Student: The target is acyl carrier protein from Thermomonas: MQTTDIFEALSALVVERYGTPATPLEPGTRQSDLAIDSILMLDLLMDIEDRFGFRFRSMELPRDPALSDLVALIESSLAAARPGH

The starting antibody Fv, numbered sequentially along each chain, is: VH: EVQLQQSGPELVKPGASVKMSCKASGYTFTSYSINWVKQSHGKSLEWIGRIRPRNGKTFYNQKFKGKATLTVDKSSRTAHMELRSLTSADSALYFCVRGFTEGEHGTTYWGQGTTVTVSS VL: DILLTQSPAILSVSPGERVSFSCRASQSVVFLLHWYQQRTNGSPRLVIKYASTLESGIPSRFSGSGSGTDFTLSINSVESEDIADYYCQQTFSRSRTFGGGTKLEIK

Predicted structure:
């Protein structure tokens, strides 16, 4: 799987939860651009865990994270979950 | 060891409701979603919905909205599914499932299933 | 809902043969496609996750491939314990779906 595949899956989740945005989602789209407060962000992170089938080991994100920050977190978590392919 | 122990078989009449249970052990109950799956006599599998024990938030397959209701009791580490207005089409084997996760062998855990038989 | 079409409905093979199971999605599920094995009177168990990742404790004769809409589960040398029904499942959309299943039989 590639970073663009993760972004595609994450973007689908965001659209399902918050509706189709006026402009297409981009890796640089930020939490503030989506009008997601901290409670909604925690709920989004739990949905990511459910959809991708893992738990975040660390949820260290910068302030007002971009979708690319979430992709990186997902990517690192999926790499740790692989049993030795 | 992670286990999901489901309640026993149910024989019910059309129009009735049934509530089945799924008792979890061997892991932190509030950290993982519980999914429910219907297996019909022809062996087809249908996802019914899932519930997050932490906050009780549910997500349903549209086909099962109004038919199924998912709840949890955190103190007993038990998930419940209620099926209402039963018809013969609801006769099936029903599984509760904990999804796969990193850090606990990355696998799914399925209950043994609860058989529901709807007969007049 | 995303429709998953499995083919064939039944695979009948001799021990030691290679077999392949097909799953096609009605739209891309990227890599969020998983394979389950269900033996008679048993609950399903996860065999392959994320299209190609072998689940812990599953024999190495099992493998998965594909992305997007076309996915394959393979067993490179079938053993009698592999007699089961096999299902694909997608988790790309909120409404998770399963394929109709493929039954593996030994001649």
């Amino acid at each position: 799987m590639q970073t663009t595949d993760i972004f595609e899956a994450l973007s689908a989740l965001v659209v399902e939860r918050y509706g189709t945005p006026a402009t297409p989602l981009e890796p640089g789209t930020r939490q503030s651009d989506l009008a997601i407060d901290s409670i909604l962000m925690l709920d989004l992170l739990m949905d990511i865990e459910d959809r991708f089938g893992f738990r975040f080991r660390s949820m260290e994100l910068p302030r007002d994270p971009a979708l690319s920050d979430l992709v990186a977190l997902i990517e690192s978590s999926l790499a740790a979950a692989r049993p030795g392919h | 060891e992670v286990q999901l122990q489901q309640s026993g078989p149910e024989l019910v009449k059309p129009g009735a409701s049934v509530k089945m249970s799924c008792k979890a052990s061997g892991y932190t109950f509030t950290s993982y979603s519980i999914n429910w799956v219907k297996q019909s006599h022809g062996k087809s599998l249908e996802w019914i919905g899932r519930i997050r024990p932490r906050n009780g938030k549910t997500f349903y397959n549209q086909k099962f909205k109004g038919k199924a209701t998912l709840t949890v009791d955190k103190s007993s580490r038990t998930a419940h599914m209620e099926l209402r207005s039963l018809t013969s089409a609801d006769s099936a084997l029903y599984f509760c499932v904990r999804g796969f996760t990193e850090g606990e062998h990355g696998t799914t855990y399925w209950g043994q299933g609860t058989t529901v038989t709807v007969s007049s | 809902d995303i429709l998953l079409t499995q083919s064939p409905a039944i695979l009948s093979v001799s021990p030691g043969e290679r077999v392949s199971f097909s799953c096609r999605a009605s739209q891309s599920v990227v890599f969020l496609l998983h394979w389950y094995q269900q033996r008679t009177n048993g609950s399903p168990r996860l065999v392959i996750k994320y299209a190609s990742t072998l689940e812990s404790g599953i024999p190495s004769r099992f493998s998965g491939s594909g992305s997007g809409t076309d996915f394959t589960l393979s067993i490179n040398s079938v053993e009698s314990e592999d007699i089961a029904d096999y299902y694909c499942q997608q988790t790309f959309s909120r409404s998770r779906t399963f394929g109709g299943g493929t039954k593996l039989e030994i001649k």

All structures and binding effects here are model predictions, so experiments might show otherwise.

What does heavy-chain S33→H + light-chain F31→I do?

Tutor: The modelled interaction gets much weaker. In the parent, the best design so far, heavy-chain S33 hydrogen-bonds to target D50, and light-chain F31 lies against target M1, D5, I6 and F52. The mutant has no reliable pose, and either mutation could be responsible.

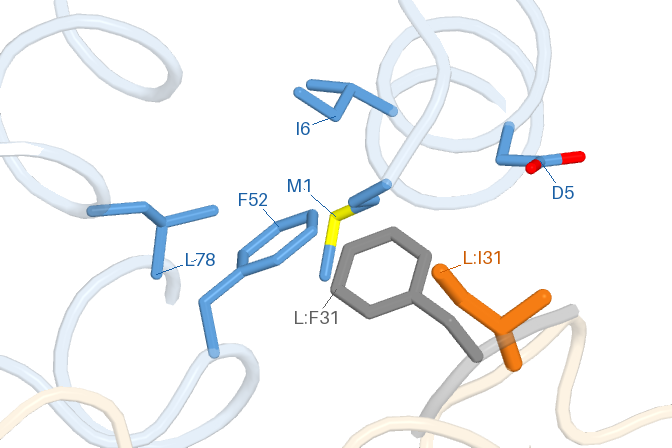
Light-chain F31→I near target M1, D5, I6, F52 and L78, with the old side chain gray, the new one orange and target residues blue. Throughout, dashed lines are the polar contacts of just the one model drawn; the text follows the consensus of the predictions, so the two can differ.

Student: What about heavy-chain T101→W + light-chain L32→Y?

Tutor: This mutant badly underperforms in silico. Heavy-chain T101 only grazes target G53, F54 and R55, while light-chain L32 rests on target F52. Larger aromatic rings may not fit here, but the mutant's placement is too uncertain to tell.

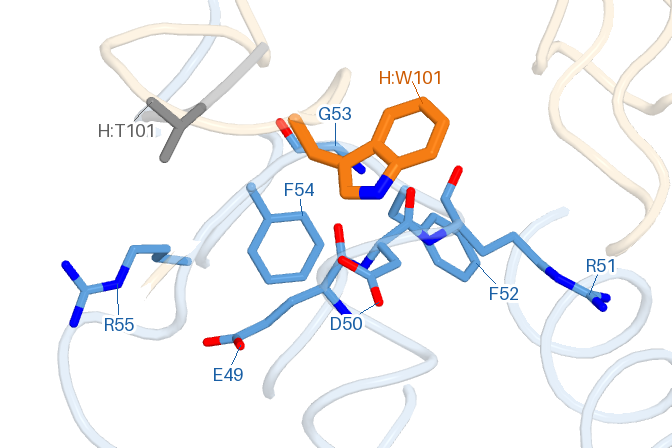
Heavy-chain T101→W, overlaid on the parent's pose, near target residues E49 through R55.

Student: And heavy-chain S33→P + light-chain F31→Y?

Tutor: Again the modelled interaction is far weaker, with no dependable pose. Proline lacks the hydroxyl that serine offers target D50, and tyrosine brings a polar group to a largely nonpolar patch. Their effects can't be separated.

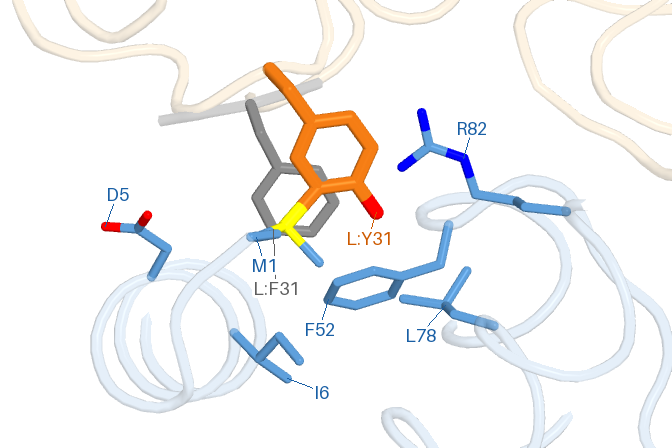
Light-chain F31→Y near target M1, D5, I6, F52, L78 and R82.

Student: How does heavy-chain R52→L + light-chain R96→N fare?

Tutor: It underperforms by a wide margin in silico. Heavy-chain R52 forms salt bridges with target D43 and D50 and touches M46; light-chain R96 hydrogen-bonds to the backbone of target D50. No trustworthy pose emerges, plausibly because two positive charges are removed opposite an acidic helix.

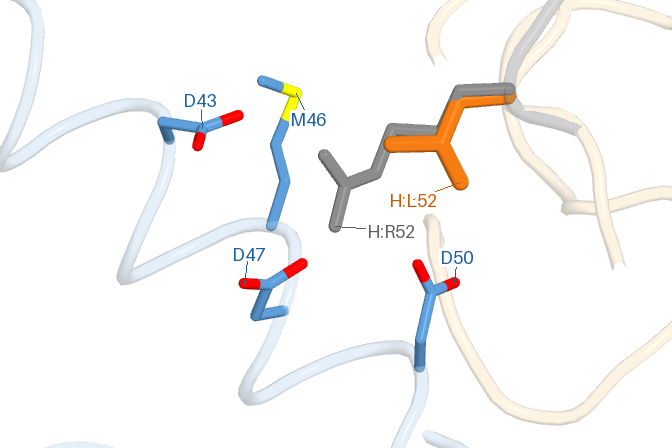
Heavy-chain R52→L, overlaid on the parent's pose, near target D43, M46, D47 and D50.

Student: What happens with heavy-chain S31→D + G99→R?

Tutor: The modelled interaction gets stronger, and this mutant becomes the parent. In CDR-H1, S31 hardly reached target R55, whereas D31 lies against it in a salt bridge. In CDR-H3, G99 had no lasting contact, whereas R99 pairs with target D50 and hydrogen-bonds to the backbone of F54. Each new side chain meets an opposite charge, so both may contribute.

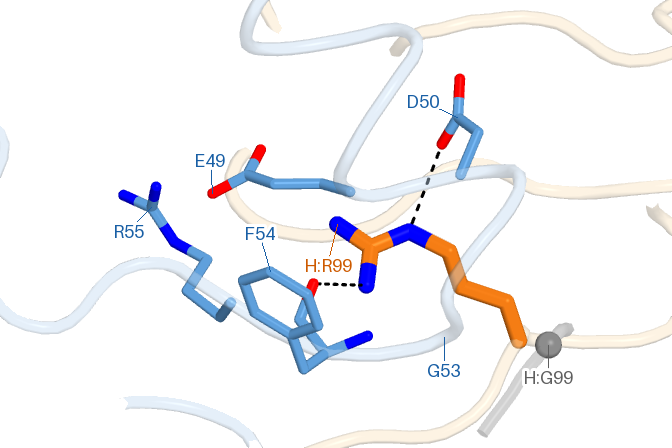
Heavy-chain G99→R near target E49, D50, G53, F54 and R55.

Student: What about light-chain L32→V + R94→K?

Tutor: It underperforms the new parent in silico. V32 still touches target F52. R94 lay against target R51 and made a backbone hydrogen bond with E16; K94 loses both, yet stays near the like-charged target R17. Heavy-chain R52 and K57 also lose their salt bridges to target D43, so the cost may be spread out.

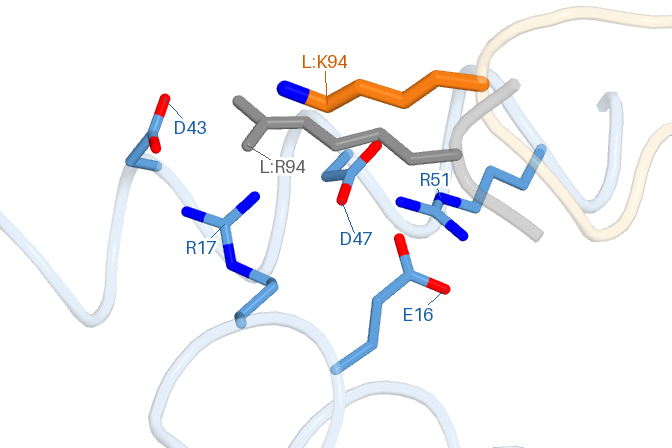
Light-chain R94→K near target E16, R17, D43, D47 and R51.

Student: And heavy-chain D31→I alone?

Tutor: The modelled interaction weakens. Isoleucine makes a backbone hydrogen bond with target R55 but gives up aspartate's packing and salt bridge there. Although heavy-chain R50 gains a salt bridge to target D47, the result suggests that side-chain contact with target R55 matters.

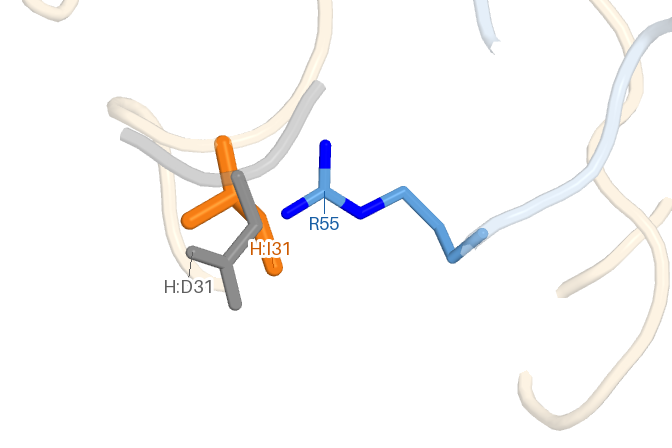
Heavy-chain D31→I beside target R55.

Student: What comes of light-chain L32→K + S93→Y?

Tutor: A large drop in the modelled interaction, and no settled pose. Lysine puts a charge where leucine met the ring of target F52, while tyrosine adds bulk where serine just brushed target E16 and R51. Either could be disruptive.

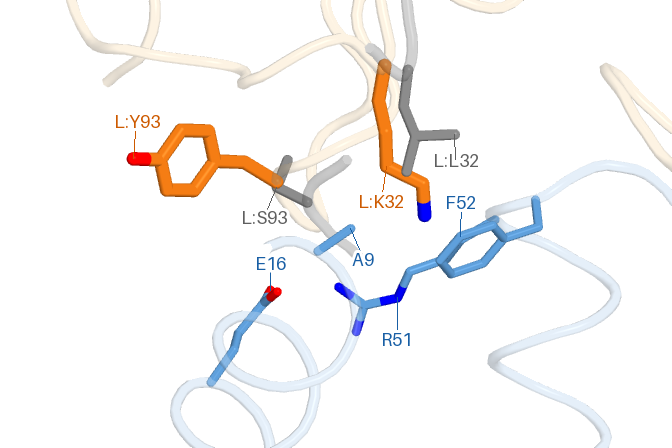
Light-chain L32→K + S93→Y, overlaid on the parent's pose, near target A9, E16, R51 and F52.

Student: How about heavy-chain G103→D + light-chain L32→N?

Tutor: In silico it underperforms severely and cannot be placed with confidence. Heavy-chain G103 scarcely meets target A81, while light-chain L32 again gives way to a polar residue. Target F52 may need a nonpolar neighbour, though light-chain position 32 has never changed alone.

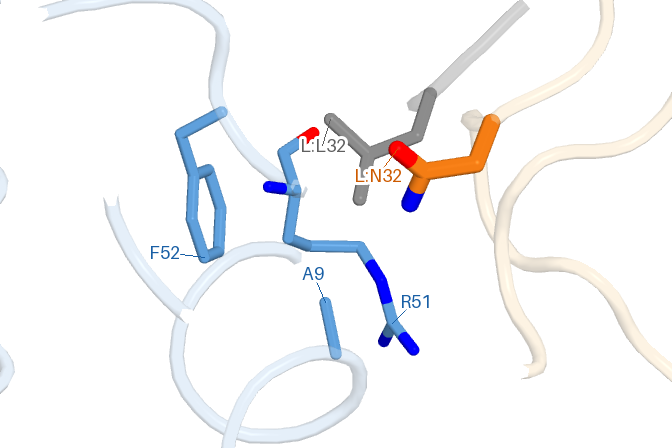
Light-chain L32→N near target A9, R51 and F52.

Student: What does heavy-chain G103→N + light-chain Y50→G do?

Tutor: It makes the modelled interaction weaker. Heavy-chain N103 only skims target R57 and A81. Light-chain Y50, in CDR-L2, covered target M1, F52 and L78 and hydrogen-bonded to the backbone of F52 and G53. Glycine keeps none of that, making the missing tyrosine the likelier cause.

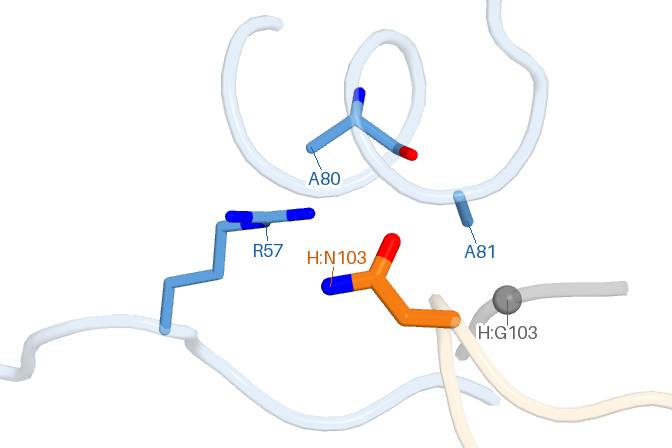
Heavy-chain G103→N near target R57, A80 and A81.

Student: And light-chain R94→S?

Tutor: This mutant outperforms the parent in silico and replaces it. Arginine put a positive charge near target R17 and R51. Serine, in the same CDR-L3 spot, keeps the backbone hydrogen bond with target E16 and adds hydrogen bonds to E16 and R51. It probably helps by swapping repulsion for close polar contacts.

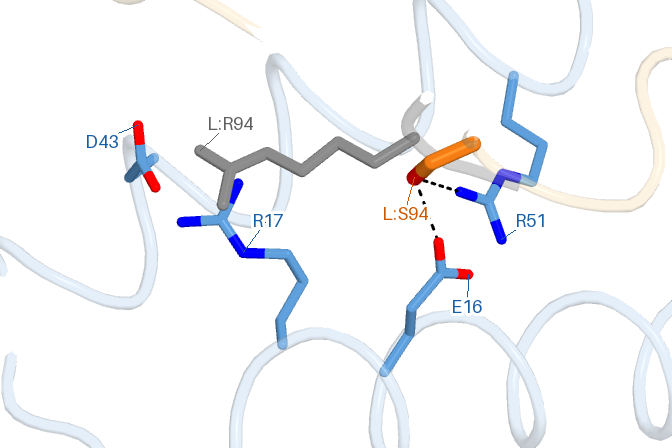
Light-chain R94→S near target E16, R17, D43 and R51.

Student: What about light-chain V30→Y + S94→H?

Tutor: The modelled interaction gets weaker. V30 sat on target D5 and E8, while Y30 shifts along that helix to E8, A9 and A12. H94 loses serine's hydrogen bonds and only grazes target E16 and R51, and heavy-chain R52 loses a salt bridge to target D47. Removing the charge at light-chain 94 may not suffice without those hydrogen bonds, though Y30 could share the blame.

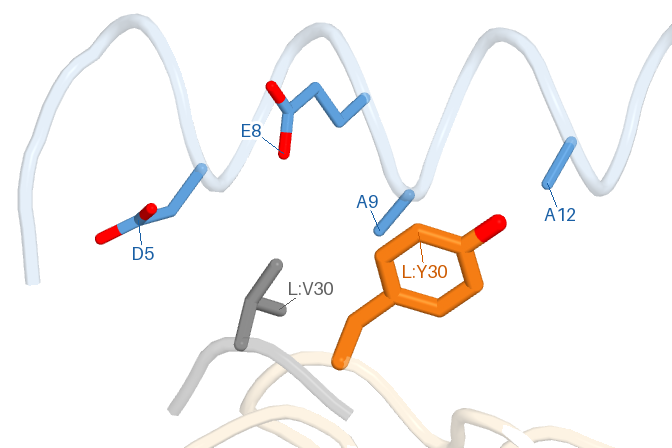
Light-chain V30→Y near target D5, E8, A9 and A12.

Student: How does heavy-chain E102→T + light-chain T91→N do?

Tutor: It outperforms in silico, so both mutations carry forward. Heavy-chain T102 keeps glutamate's backbone hydrogen bond with target G53 and its contact with F54, and also touches A81. Light-chain T91 was by now barely reaching target R51, whereas N91 hydrogen-bonds to the backbone of D50 and R51. An amide suits the carbonyls exposed at a helix end, but the credit can't be divided.

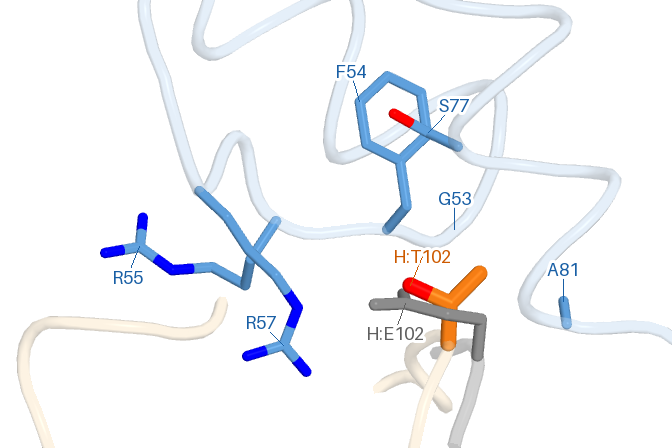
Heavy-chain E102→T near target G53, F54, R55, R57, S77 and A81.

Student: What happens with heavy-chain D31→Y?

Tutor: The modelled interaction is essentially unchanged, and the parent stays. Tyrosine loses the salt bridge to target R55 but still lies against it, which isoleucine did not, so a ring may substitute for the charge. Heavy-chain R99 also trades its salt bridge with target D50 for a backbone hydrogen bond and lets go of F54. The contacts don't explain why that costs so little.

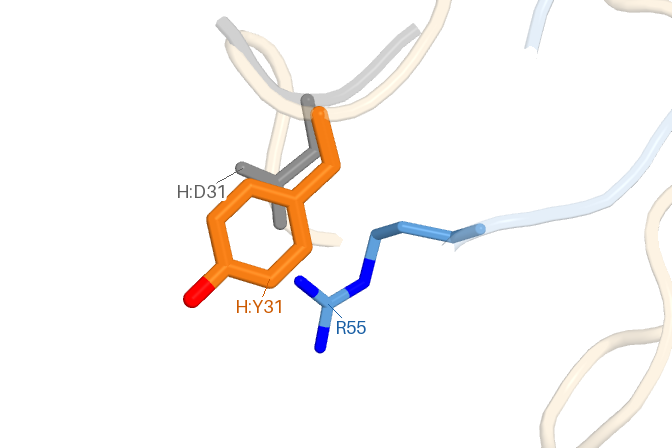
Heavy-chain D31→Y beside target R55.

Student: And heavy-chain R52→Y + R99→N?

Tutor: That pair underperforms in silico. Y52 touches target M46 and D50 and hydrogen-bonds to D47, but arginine's salt bridges to D47 and D50 are gone. N99 hardly reaches target D50, losing its salt bridge and the bond to the F54 backbone. Light-chain R96 picks up a salt bridge to target D50, apparently too little to compensate.

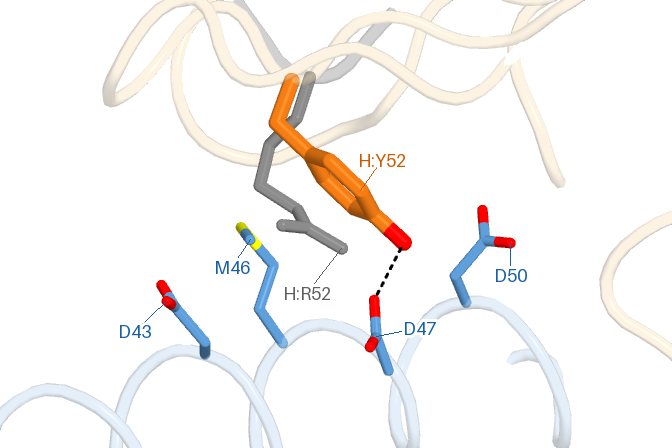
Heavy-chain R52→Y near target D43, M46, D47 and D50.

Student: What about heavy-chain K57→R + light-chain K49→Y?

Tutor: It performs about level with the parent in silico and isn't kept. Heavy-chain R57 gains salt bridges to target D43 and D47 but, like lysine, sits near target R17. Light-chain Y49, in the framework, just brushes target P83, where lysine had no steady contact. Light-chain Y50 loses its packing on target F52, which may offset the gains.

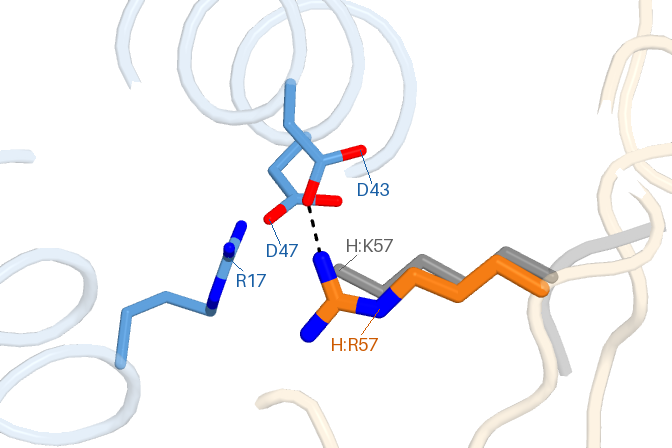
Heavy-chain K57→R near target R17, D43 and D47.

Student: And light-chain F31→L?

Tutor: The modelled interaction becomes weaker. Phenylalanine in CDR-L1 spans target M1, D5, I6, F52 and L78, while leucine reaches only M1. Since this mutation stands alone, it suggests that being hydrophobic isn't enough: the patch seems to need the broad ring.

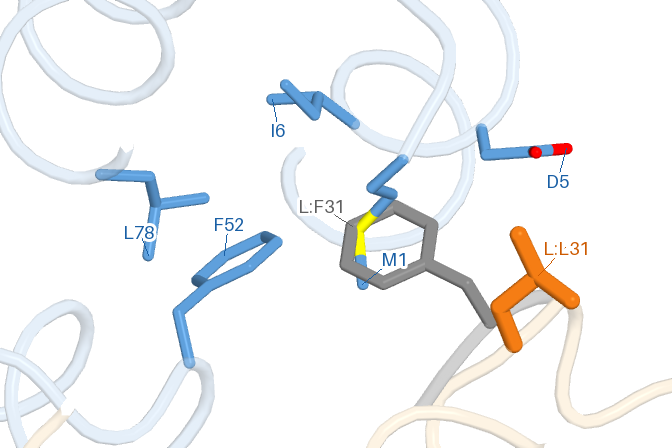
Light-chain F31→L near target M1, D5, I6, F52 and L78.

Student: What does light-chain V30→H + N91→I do?

Tutor: The mutant underperforms heavily in silico. H30 hydrogen-bonds to target D5 but loses valine's contact with E8. I91 only grazes target R51 and F52, lacking asparagine's bonds to the D50 and R51 backbone. Heavy-chain R99 also loses its hold on target D50 and F54. Disruption around this helix end is a plausible cause, though neither mutation is isolated.

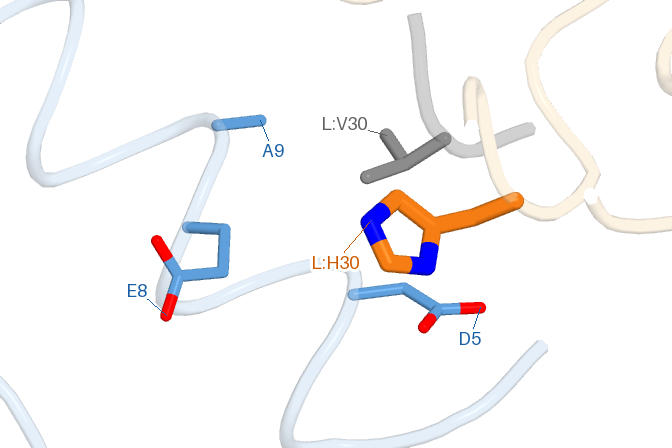
Light-chain V30→H near target D5, E8 and A9.

Student: Which design comes out best overall?

Tutor: The one with heavy-chain S31→D + G99→R + E102→T and light-chain T91→N + R94→S. It far outperforms the start in silico, and its interface is predicted with confidence.

Its sequence is: VH: EVQLQQSGPELVKPGASVKMSCKASGYTFTDYSINWVKQSHGKSLEWIGRIRPRNGKTFYNQKFKGKATLTVDKSSRTAHMELRSLTSADSALYFCVRRFTTGEHGTTYWGQGTTVTVSS VL: DILLTQSPAILSVSPGERVSFSCRASQSVVFLLHWYQQRTNGSPRLVIKYASTLESGIPSRFSGSGSGTDFTLSINSVESEDIADYYCQQNFSSSRTFGGGTKLEIK

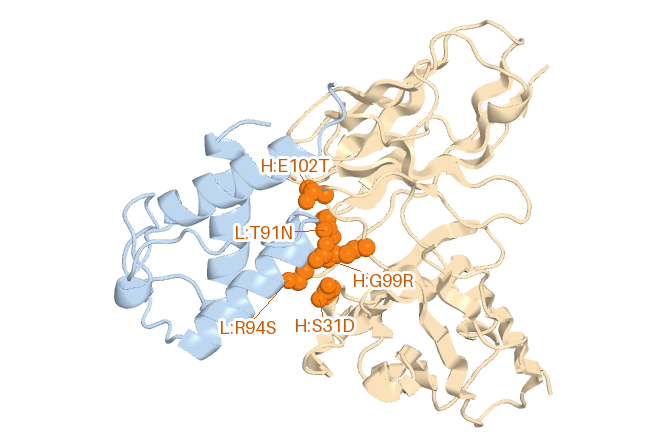
The whole final complex, with the target pale blue, the binder pale orange and side chains that differ from the start as orange spheres.

Student: So what does this target want from a binder?

Tutor: The predictions favor positive charge facing target D47 and D50, supplied by heavy-chain R50, R52 and R99, with heavy-chain S33 adding a hydrogen bond. Light-chain N91 and R96 offer hydrogen-bond donors to the backbone at that helix's end, and heavy-chain T102 lies along the following loop.

On the nonpolar patch around target M1, I6, F52 and L78, they favor aromatic light-chain F31 and Y50, with L32 alongside. At the edges, they favor aspartate or tyrosine at heavy-chain 31 against target R55, and a small hydrogen-bonding serine at light-chain 94 between target E16 and R51.

They disfavor a smaller aliphatic residue at light-chain 31, isoleucine at heavy-chain 31 and positive charge at light-chain 94. On the less certain evidence of paired mutations, they also argue against removing the central arginines, replacing heavy-chain S33 or light-chain Y50 or N91, and making light-chain 32 polar or bulky.